Mutating a minibinder against a Lactobacillus helveticus pyrophosphatase domain

The target is an inorganic pyrophosphatase domain-containing protein from Lactobacillus helveticus, possibly represented here by a single domain.

Target sequence: MLEDNVRFWQLLDHLINDSKIVIDRSKGSRHPRFHEIVYPLDYGYLNRTTSSDDEAIDVFIGSNAVKKLTAVIITVDIMKKDSEIKLLLGCSKEEKTALDFCNQTDNMQGILVSRKYK

The binder is a 73-residue miniprotein with this starting sequence: SRVEAMAMALLRFFKPSNRNQPEPPPGSEVDQVSGVTIITRPADAGAEEERREMEEVLQRWLAENGHTEADLN

Modelled complex:
């Protein structure tokens, strides 16, 4: 497949539009157990969705005024033995910031897939 | 410590079980931004239950990997 995966992105748009985004970690806030972890962006989830282990799909919210889906991060985590998709909404200026946050340890690695709007 | 660094990695994206409820908790702020509904939960909503769940996940992980609380430093 050499195409831009238009259908994949459209289905994610549909899922986002049918959901509500819940922020439970504000940008600049500290992790409740390990206070040296500071969330670099608003972080939360799509309500009433399922990703791995009955967990909702995670979302980062960036600084763009328009909160469109700009990218996803696909993670592999060898401690949790899972792979997840994390949605980046309004994050065209913060893709590296979100990716770096996912990649701060040797046990998790994310890859960024940026959306192409034509 | 290395074990503490791994525990930090484990819990960095911790997800409490009180997610995915039909209604947001009391005190939530609801915004409409670009046609998307964004709900900001109050910082203290379900915090004690979340802390308890987080500790259970941590203890399970420590046990499954042959570690103890002492290994966290």
């Amino acid at each position: 497949m050499l195409e831009d995966n238009v259908r994949f992105w459209q289905l994610l748009d549909h899922l986002i539009n049918d959901s509500k985004i819940v922020i439970d970690r504000s940008k600049g806030s500290r992790h409740p157990r390990f206070h040296e972890i500071v969330y670099p962006l608003d972080y939360g989830y799509l309500n009433r969705t399922t990703s791995s282990d009955d967990e909702a799909i995670d979302v980062f919210i960036g600084s763009n005024a328009v909160k469109k889906l700009t990218a996803v991060i696909i993670t592999v985590d060898i401690m949790k033995k899972d792979s997840e998709i994390k949605l980046l909404l309004g994050c065209s200026k913060e893709e590296k910031t979100a990716l770096d946050f996912c990649n701060q340890t040797d046990n998790m690695q994310g890859i960024l897939v940026s959306r192409k709007y034509k | 410590s290395r074990v503490e660094a791994m525990a930090m990695a484990l819990l960095r994206f911790f997800k409490p079980s009180n997610r995915n409820q039909p209604e947001p908790p009391p005190g939530s702020e609801v915004d409409q931004v670009s046609g998307v509904t964004i709900i900001t939960r109050p910082a203290d909503a379900g915090a004690e239950e979340e802390r308890r769940e987080m500790e259970e996940v941590l203890q399970r992980w420590l046990a499954e990997n042959g570690h103890t609380e002492a290994d966290l430093n």

The site on the target includes an exposed strand edge from K20 to I23, followed by a loop carrying D24, R25 and the stretch from H31 to I37. It also takes in a hydrophobic surface around F101 and M108, the loop residue M79, and the acidic D58 and E84.

All structures and effects on binding described here are computed predictions, and none has been measured. Each trial mutates the best design so far, called the template, and is compared with it. Mutations are carried forward only when a variant becomes the new template.

Trial 1. A7Y+T37V changes a first-helix alanine that rests on target F34 and a second-strand threonine that lies against target K20 and pairs with the backbone of target I21. The modelled interface deteriorates. Both new residues keep the same partners, although binder R12 and N20 lose hydrogen bonds to the target backbone, with R12 finding another. The tyrosine's bulk or the loss of the threonine hydroxyl could be responsible, but the pair does not separate them.

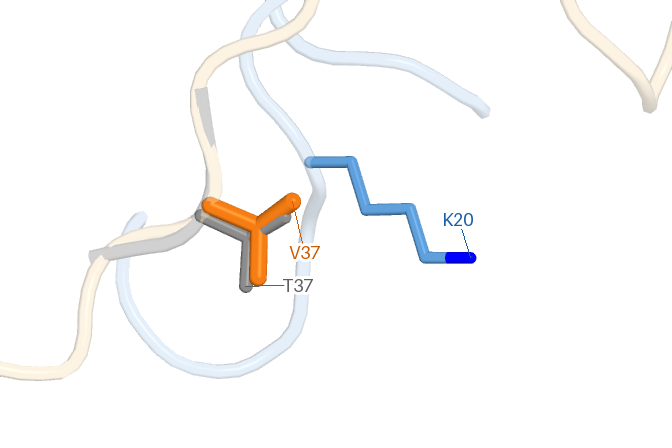
T37V beside target K20, with the old side chain in gray, the new one in orange and the target in blue. The close-ups each come from a single predicted structure, whose polar contacts are dashed; the text counts only contacts that most of the models share.

Trial 2. N18Y replaces a loop asparagine that has no lasting contact with the target. It is expected to enhance affinity greatly, and the variant becomes the template. The tyrosine lies against target D24 and hydrogen bonds to it, while binder R41 also comes to touch that aspartate. The longer side chain probably spans a gap that asparagine cannot, offering both a broad ring and a polar group.

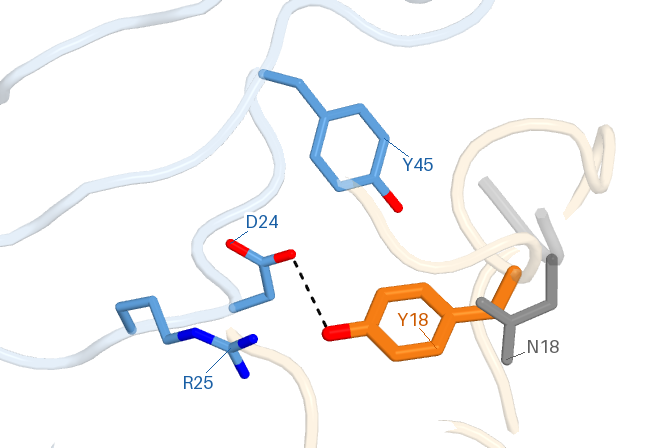
N18Y with target D24, R25 and Y45.

Trial 3. A5Q lengthens a first-helix residue that makes no regular contact with the target. Predicted affinity is essentially unchanged. The glutamine finds no partner either, which suggests that this position lies outside the interface.

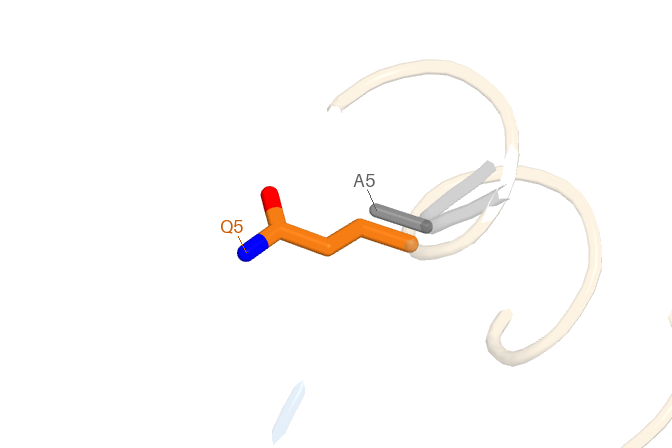
A5Q, with no target residue near enough to be drawn.

Trial 4. R12M+V36L alters an arginine that touches target I37, F101 and Q104 and hydrogen bonds to the F101 backbone, along with a strand valine next to target I21. The modelled interface holds level. Methionine keeps the arginine's neighbours without the hydrogen bond, and leucine extends to target I16. Arginine may serve here mainly through its hydrocarbon stem, though opposing effects of the two mutations could also cancel.

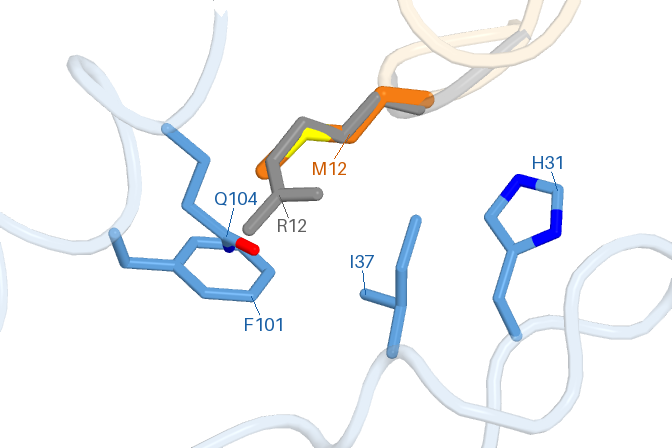
R12M among target H31, I37, F101 and Q104.

Trial 5. F13H+M54V changes a loop phenylalanine surrounded by target Y43, K86, F101, C102 and M108, and a second-helix methionine lying along target H31, P32 and R33. Affinity is expected to stay about the same. Of those target partners, histidine retains only F101 and M108, and valine only R33. The contacts do not explain why so much lost packing costs so little.

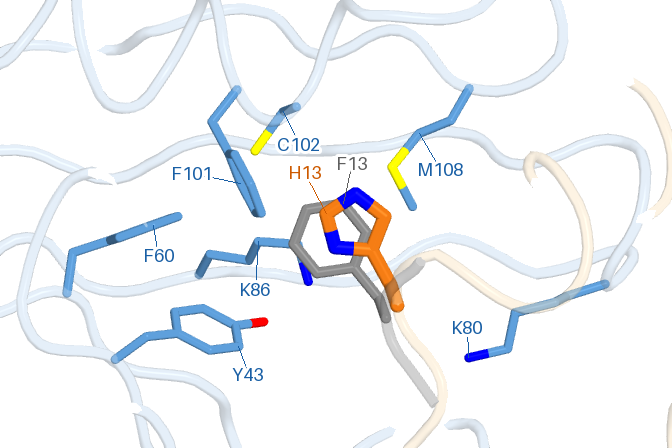
F13H with target Y43, F60, K80, K86, F101, C102 and M108.

Trial 6. V36L, now alone, enlarges the valine that touches target I21. The modelled interface neither improves nor deteriorates. Leucine also reaches target I16 and N17, while binder S34 loses touch with target V66, so the extra carbon may simply redistribute the packing. This result also implies that R12M is roughly neutral in trial 4.

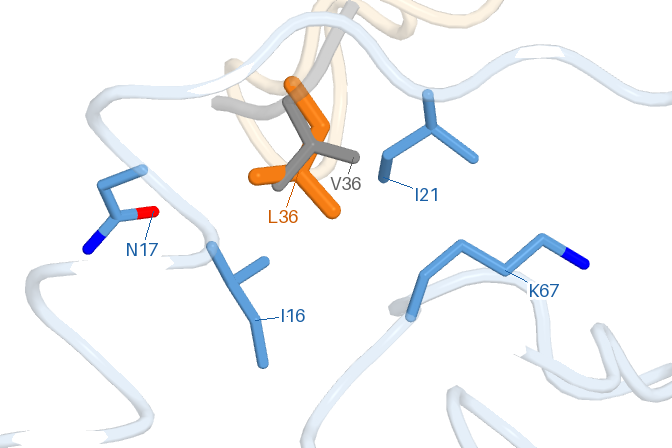
V36L near target I16, N17, I21 and K67.

Trial 7. P16Y puts an aromatic residue in place of a loop proline that only grazes target D24 and R25. The mutation is expected to reduce affinity sharply. Tyrosine makes no stable contact, binder K15 loses its salt bridge to target E84, and binder F13 loses its backbone hydrogen bond to target K80. Proline restricts backbone rotation, so it probably holds the loop in a shape that lets its neighbours engage.

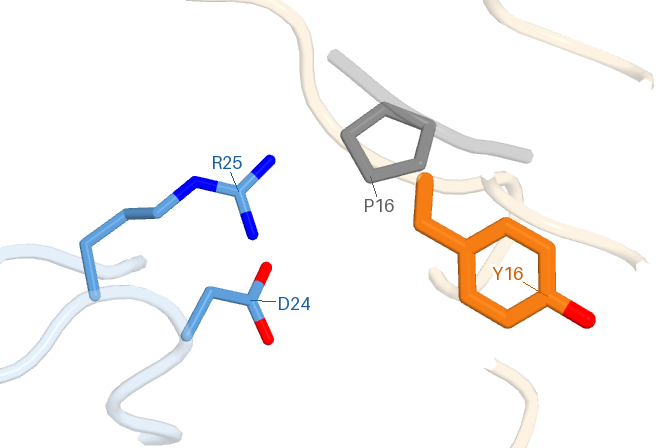
P16Y alongside target D24 and R25.

Trial 8. D31R reverses the charge of a first-strand aspartate with no consistent target partner. The modelled interface improves, and D31R joins N18Y in the template. The arginine just brushes target I23, and binder I38 gains contact with target I61. These small changes hardly explain the gain, although a positive charge may suit the vicinity of target D42 better than a negative one.

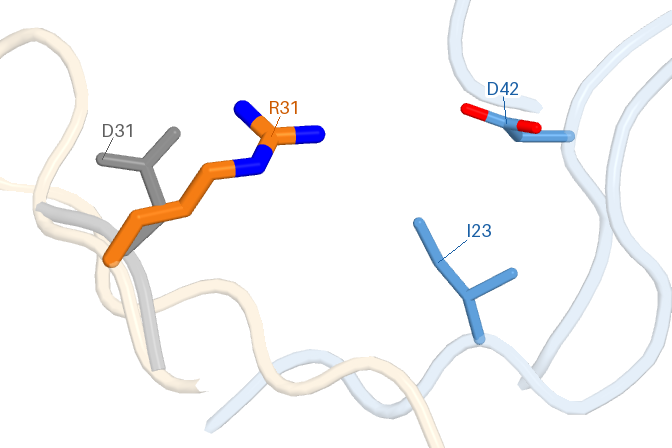
D31R with target I23 and D42.

Trial 9. I39L+M54G changes a strand isoleucine that contacts target K20 and V22 and pairs with the backbone of target I21 and I23, plus the methionine beside target H31, P32 and R33. This combination is expected to reduce affinity. Leucine preserves the strand contacts, whereas glycine loses hold of the target loop. Glycine can also destabilize a helix, and leucine favors strands less than isoleucine does, so either mutation could contribute.

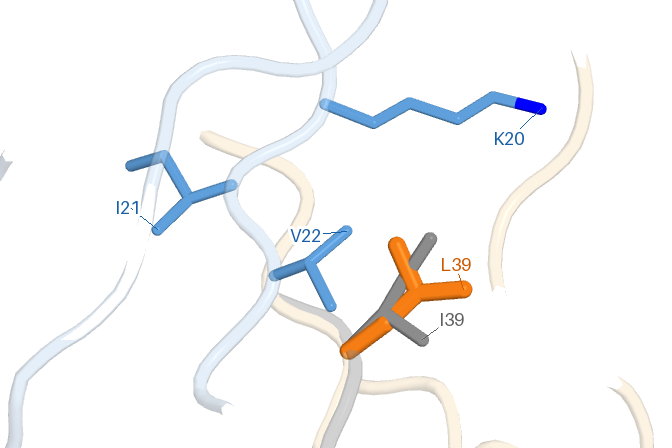
I39L against target K20, I21 and V22.

Trial 10. E4R+R12M replaces a first-helix glutamate close to the similarly charged target E36, and the arginine lying on target I37, F101 and Q104. The pair is expected to enhance affinity, and both mutations enter the template. Binder R4 forms a salt bridge with target E36 and touches target F34, though it also approaches the positive target R33. Binder M12 settles among target I37, F101 and M108. Since R12M appears neutral earlier, turning repulsion into attraction at position 4 is a plausible cause, but E4R is not tested alone.

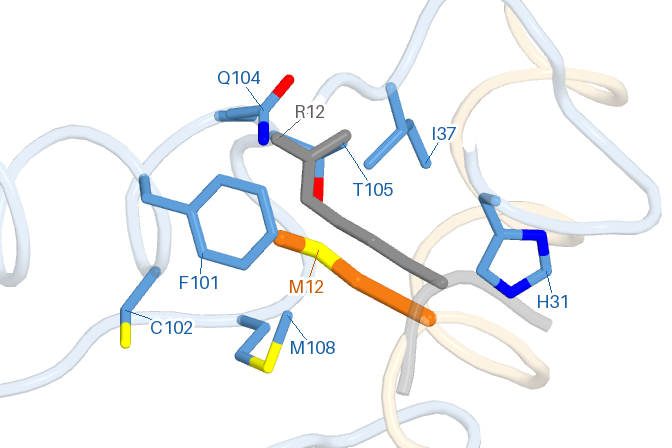
R12M with target H31, I37, F101, C102, Q104, T105 and M108.

Trial 11. P22S swaps out a loop proline whose backbone hydrogen bonds to target N47. No real change in affinity is predicted. Serine keeps only a faint contact with that asparagine, suggesting that neither the bond nor the rigid ring matters much here, in contrast to the proline at binder position 16.

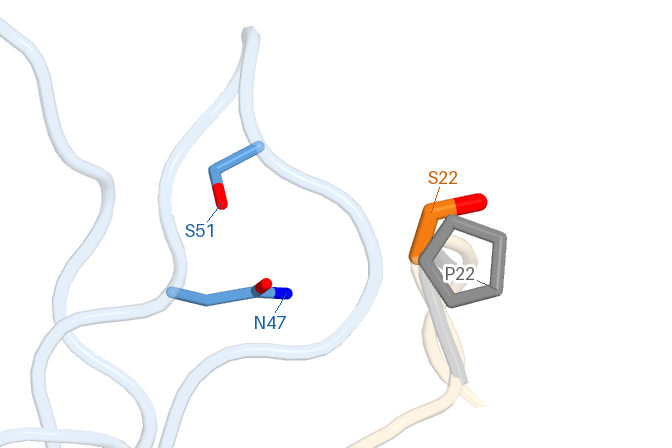
P22S near target N47 and S51.

Trial 12. A9L+L10K mutates adjacent first-helix residues, an alanine touching target M79 and N107 and a leucine touching target M79. With these changes the modelled interface deteriorates. Binder L9 adds target T105 and M108 to its neighbours and K10 still reaches target M79, but binder M8 and M12 lose target T105 and M108, respectively. The larger residue may displace existing packing, or the lysine's charge may be poorly suited to a methionine surface.

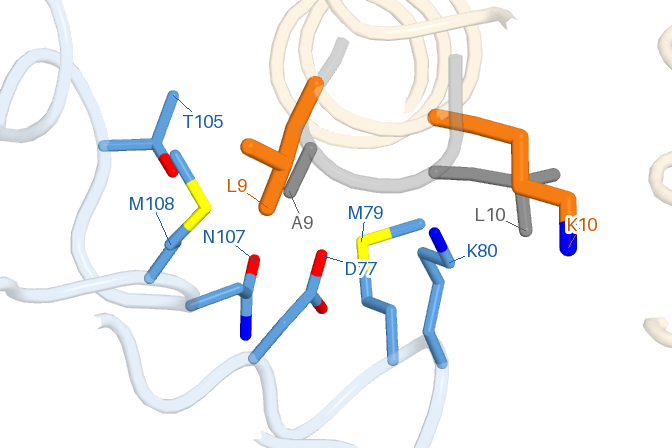
A9L+L10K with target D77, M79, K80, T105, N107 and M108.

Trial 13. M6Q+N20L changes a helix methionine resting on target M79 and a loop asparagine that skims target S52, D53 and D54. The modelled interface is about as good as before. Glutamine maintains the methionine's contact, and leucine stays at the fringe of target D53 and D54. Both positions seem peripheral enough to accept a change in polarity.

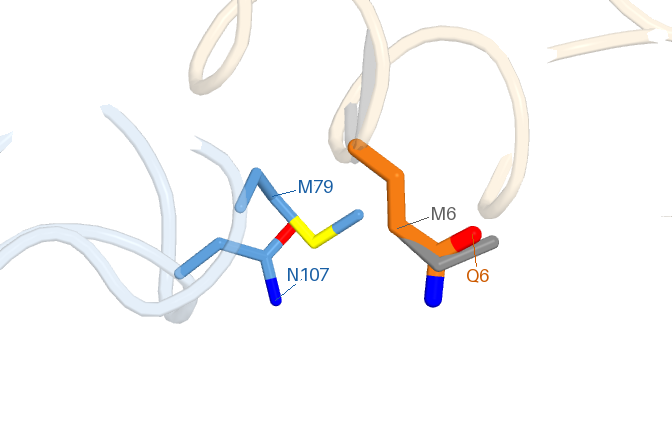
M6Q beside target M79 and N107.

Trial 14. L10K+E50D replaces the leucine on target M79 and shortens a second-helix glutamate that forms a salt bridge with target R25. Together they are expected to reduce affinity. Aspartate keeps the bridge, while lysine makes only glancing contact with target M79 and K80. L10K is shared with trial 12, which points to a preference for a nonpolar residue here, although a second mutation clouds each comparison.

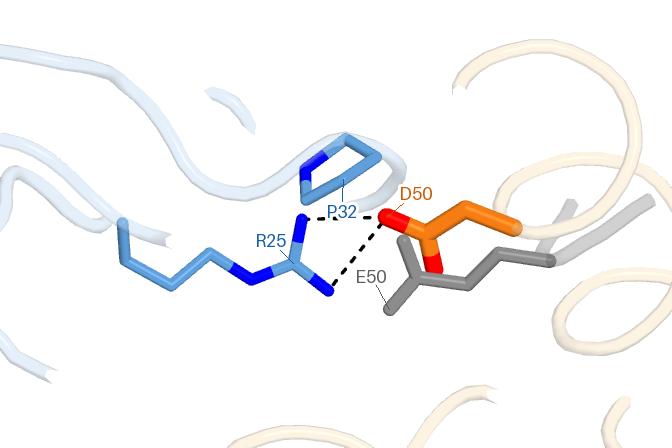
E50D with target R25 and P32.

Trial 15. K15R exchanges a loop lysine that forms salt bridges with target D58 and E84 while sitting near the positive target K80 and K86. Expected affinity remains much the same. Arginine retains the bridges, adds one to target E55 and hydrogen bonds to the backbone of target A56. The positive charge common to both residues probably matters more than these additions.

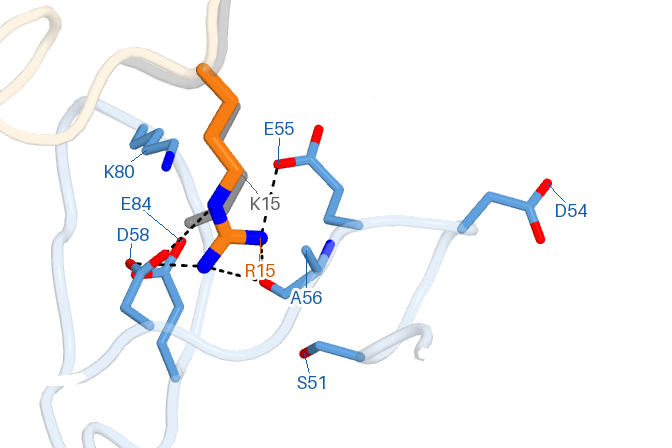
K15R among target residues including E55, A56, D58, K80 and E84.

Trial 16. I39L, this time by itself, changes the isoleucine that lies over target K20 and V22 in the paired strand. The modelled interface deteriorates. Leucine keeps the same neighbours and backbone bonds, so the local contacts do not explain the loss, though some first-helix packing shifts. Isoleucine branches next to the backbone, which may support the strand or fit this surface better. M54G therefore need not be the cause of the decline in trial 9.

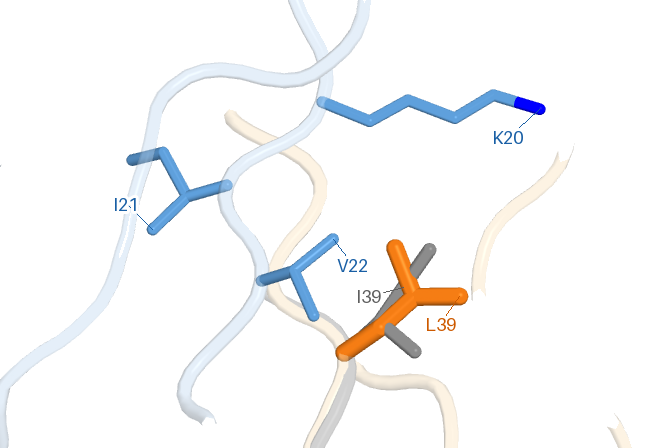
I39L with target K20, I21 and V22.

Trial 17. M12T+T37D alters the methionine set among target I37, F101 and M108, and the threonine that touches target K20 and pairs with target I21. The mutations are expected to reduce affinity. Binder T12 gains a backbone hydrogen bond to target Y39 but no longer reaches target M108, and D37 loses both the strand pairing and the contact with target K20. Aspartate is generally a poor strand former and threonine a weak helix former, so both are plausible causes.

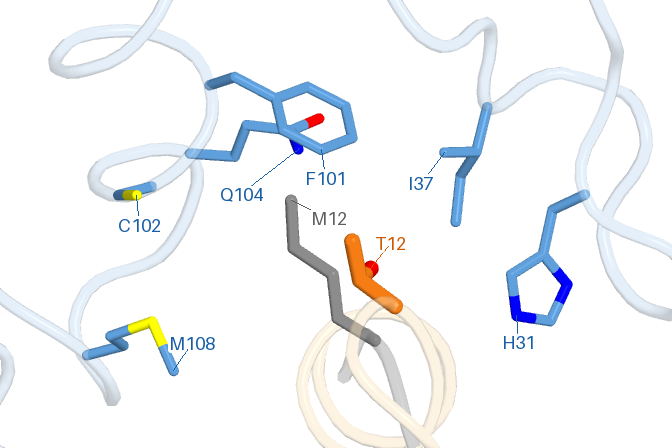
M12T with target H31, I37, F101, C102, Q104 and M108.

Trial 18. L58V trims a second-helix leucine in light contact with target R33. The modelled interface is effectively unaltered. Valine touches that arginine just as lightly, so there is probably little here to lose.

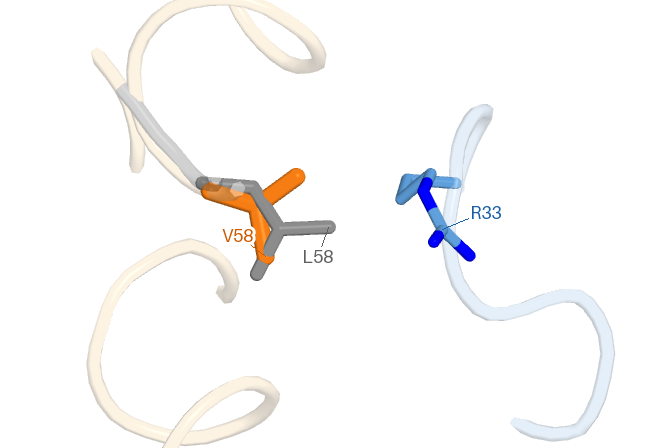
L58V near target R33.

Trial 19. T37Y introduces a ring in place of the strand threonine beside target K20 and I21. Predicted affinity stays level with the template. Tyrosine keeps both the side-chain contact and the backbone pairing, suggesting that there is room for a large residue that is comfortable in a strand.

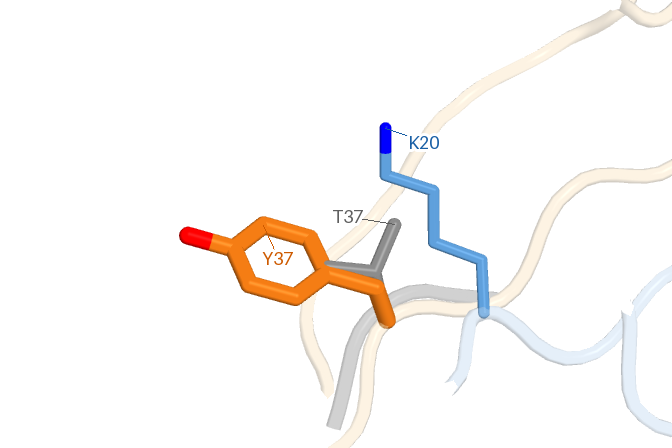
T37Y beside target K20.

The best design overall is the template from trial 10, carrying E4R+R12M+N18Y+D31R. Together these mutations are expected to enhance affinity greatly over the starting design.

Final sequence: SRVRAMAMALLMFFKPSYRNQPEPPPGSEVRQVSGVTIITRPADAGAEEERREMEEVLQRWLAENGHTEADLN

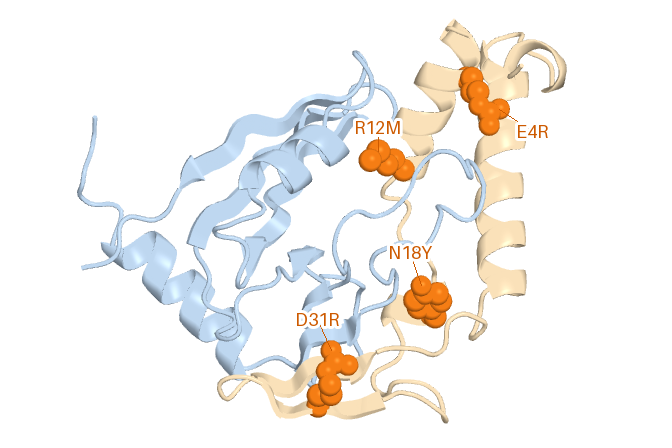
The final complex, with the target in pale blue, the binder in pale orange and the side chains that differ from the start as orange spheres.

The predictions favor a binder that engages this target with a loop, a paired strand and two helices. In the binder's loop, the clearest preferences are tyrosine at position 18, reaching target D24, and proline at 16, which probably sets the loop's shape. Either lysine or arginine at 15 complements target D58 and E84, and binder R19 bridges to target D24 and D58.

Along the target edge from K20 to I23, the favored designs keep backbone pairing through binder positions 37, 39 and 41, with isoleucine at 39 and threonine or tyrosine at 37. On the binder's first strand, arginine is preferred to aspartate at 31.

The binder's first helix does best with a largely nonpolar face toward target F34, I37, M79 and F101, including leucine at 10 and a long side chain at 12, and probably with arginine at 4 opposite target E36. Binder F13 and M54 pack broadly yet tolerate a joint change to histidine and valine, while E50 and E55 in the second helix supply negative charge to target R25 and R33.

The predictions argue most directly against P16Y and I39L. They also counsel caution with lysine at binder position 10, threonine at 12, aspartate or valine at 37, and bulky residues at 7 or 9, although these are seen only in paired mutations. Extra contacts alone, as with V36L and K15R, do not ensure a better modelled interface.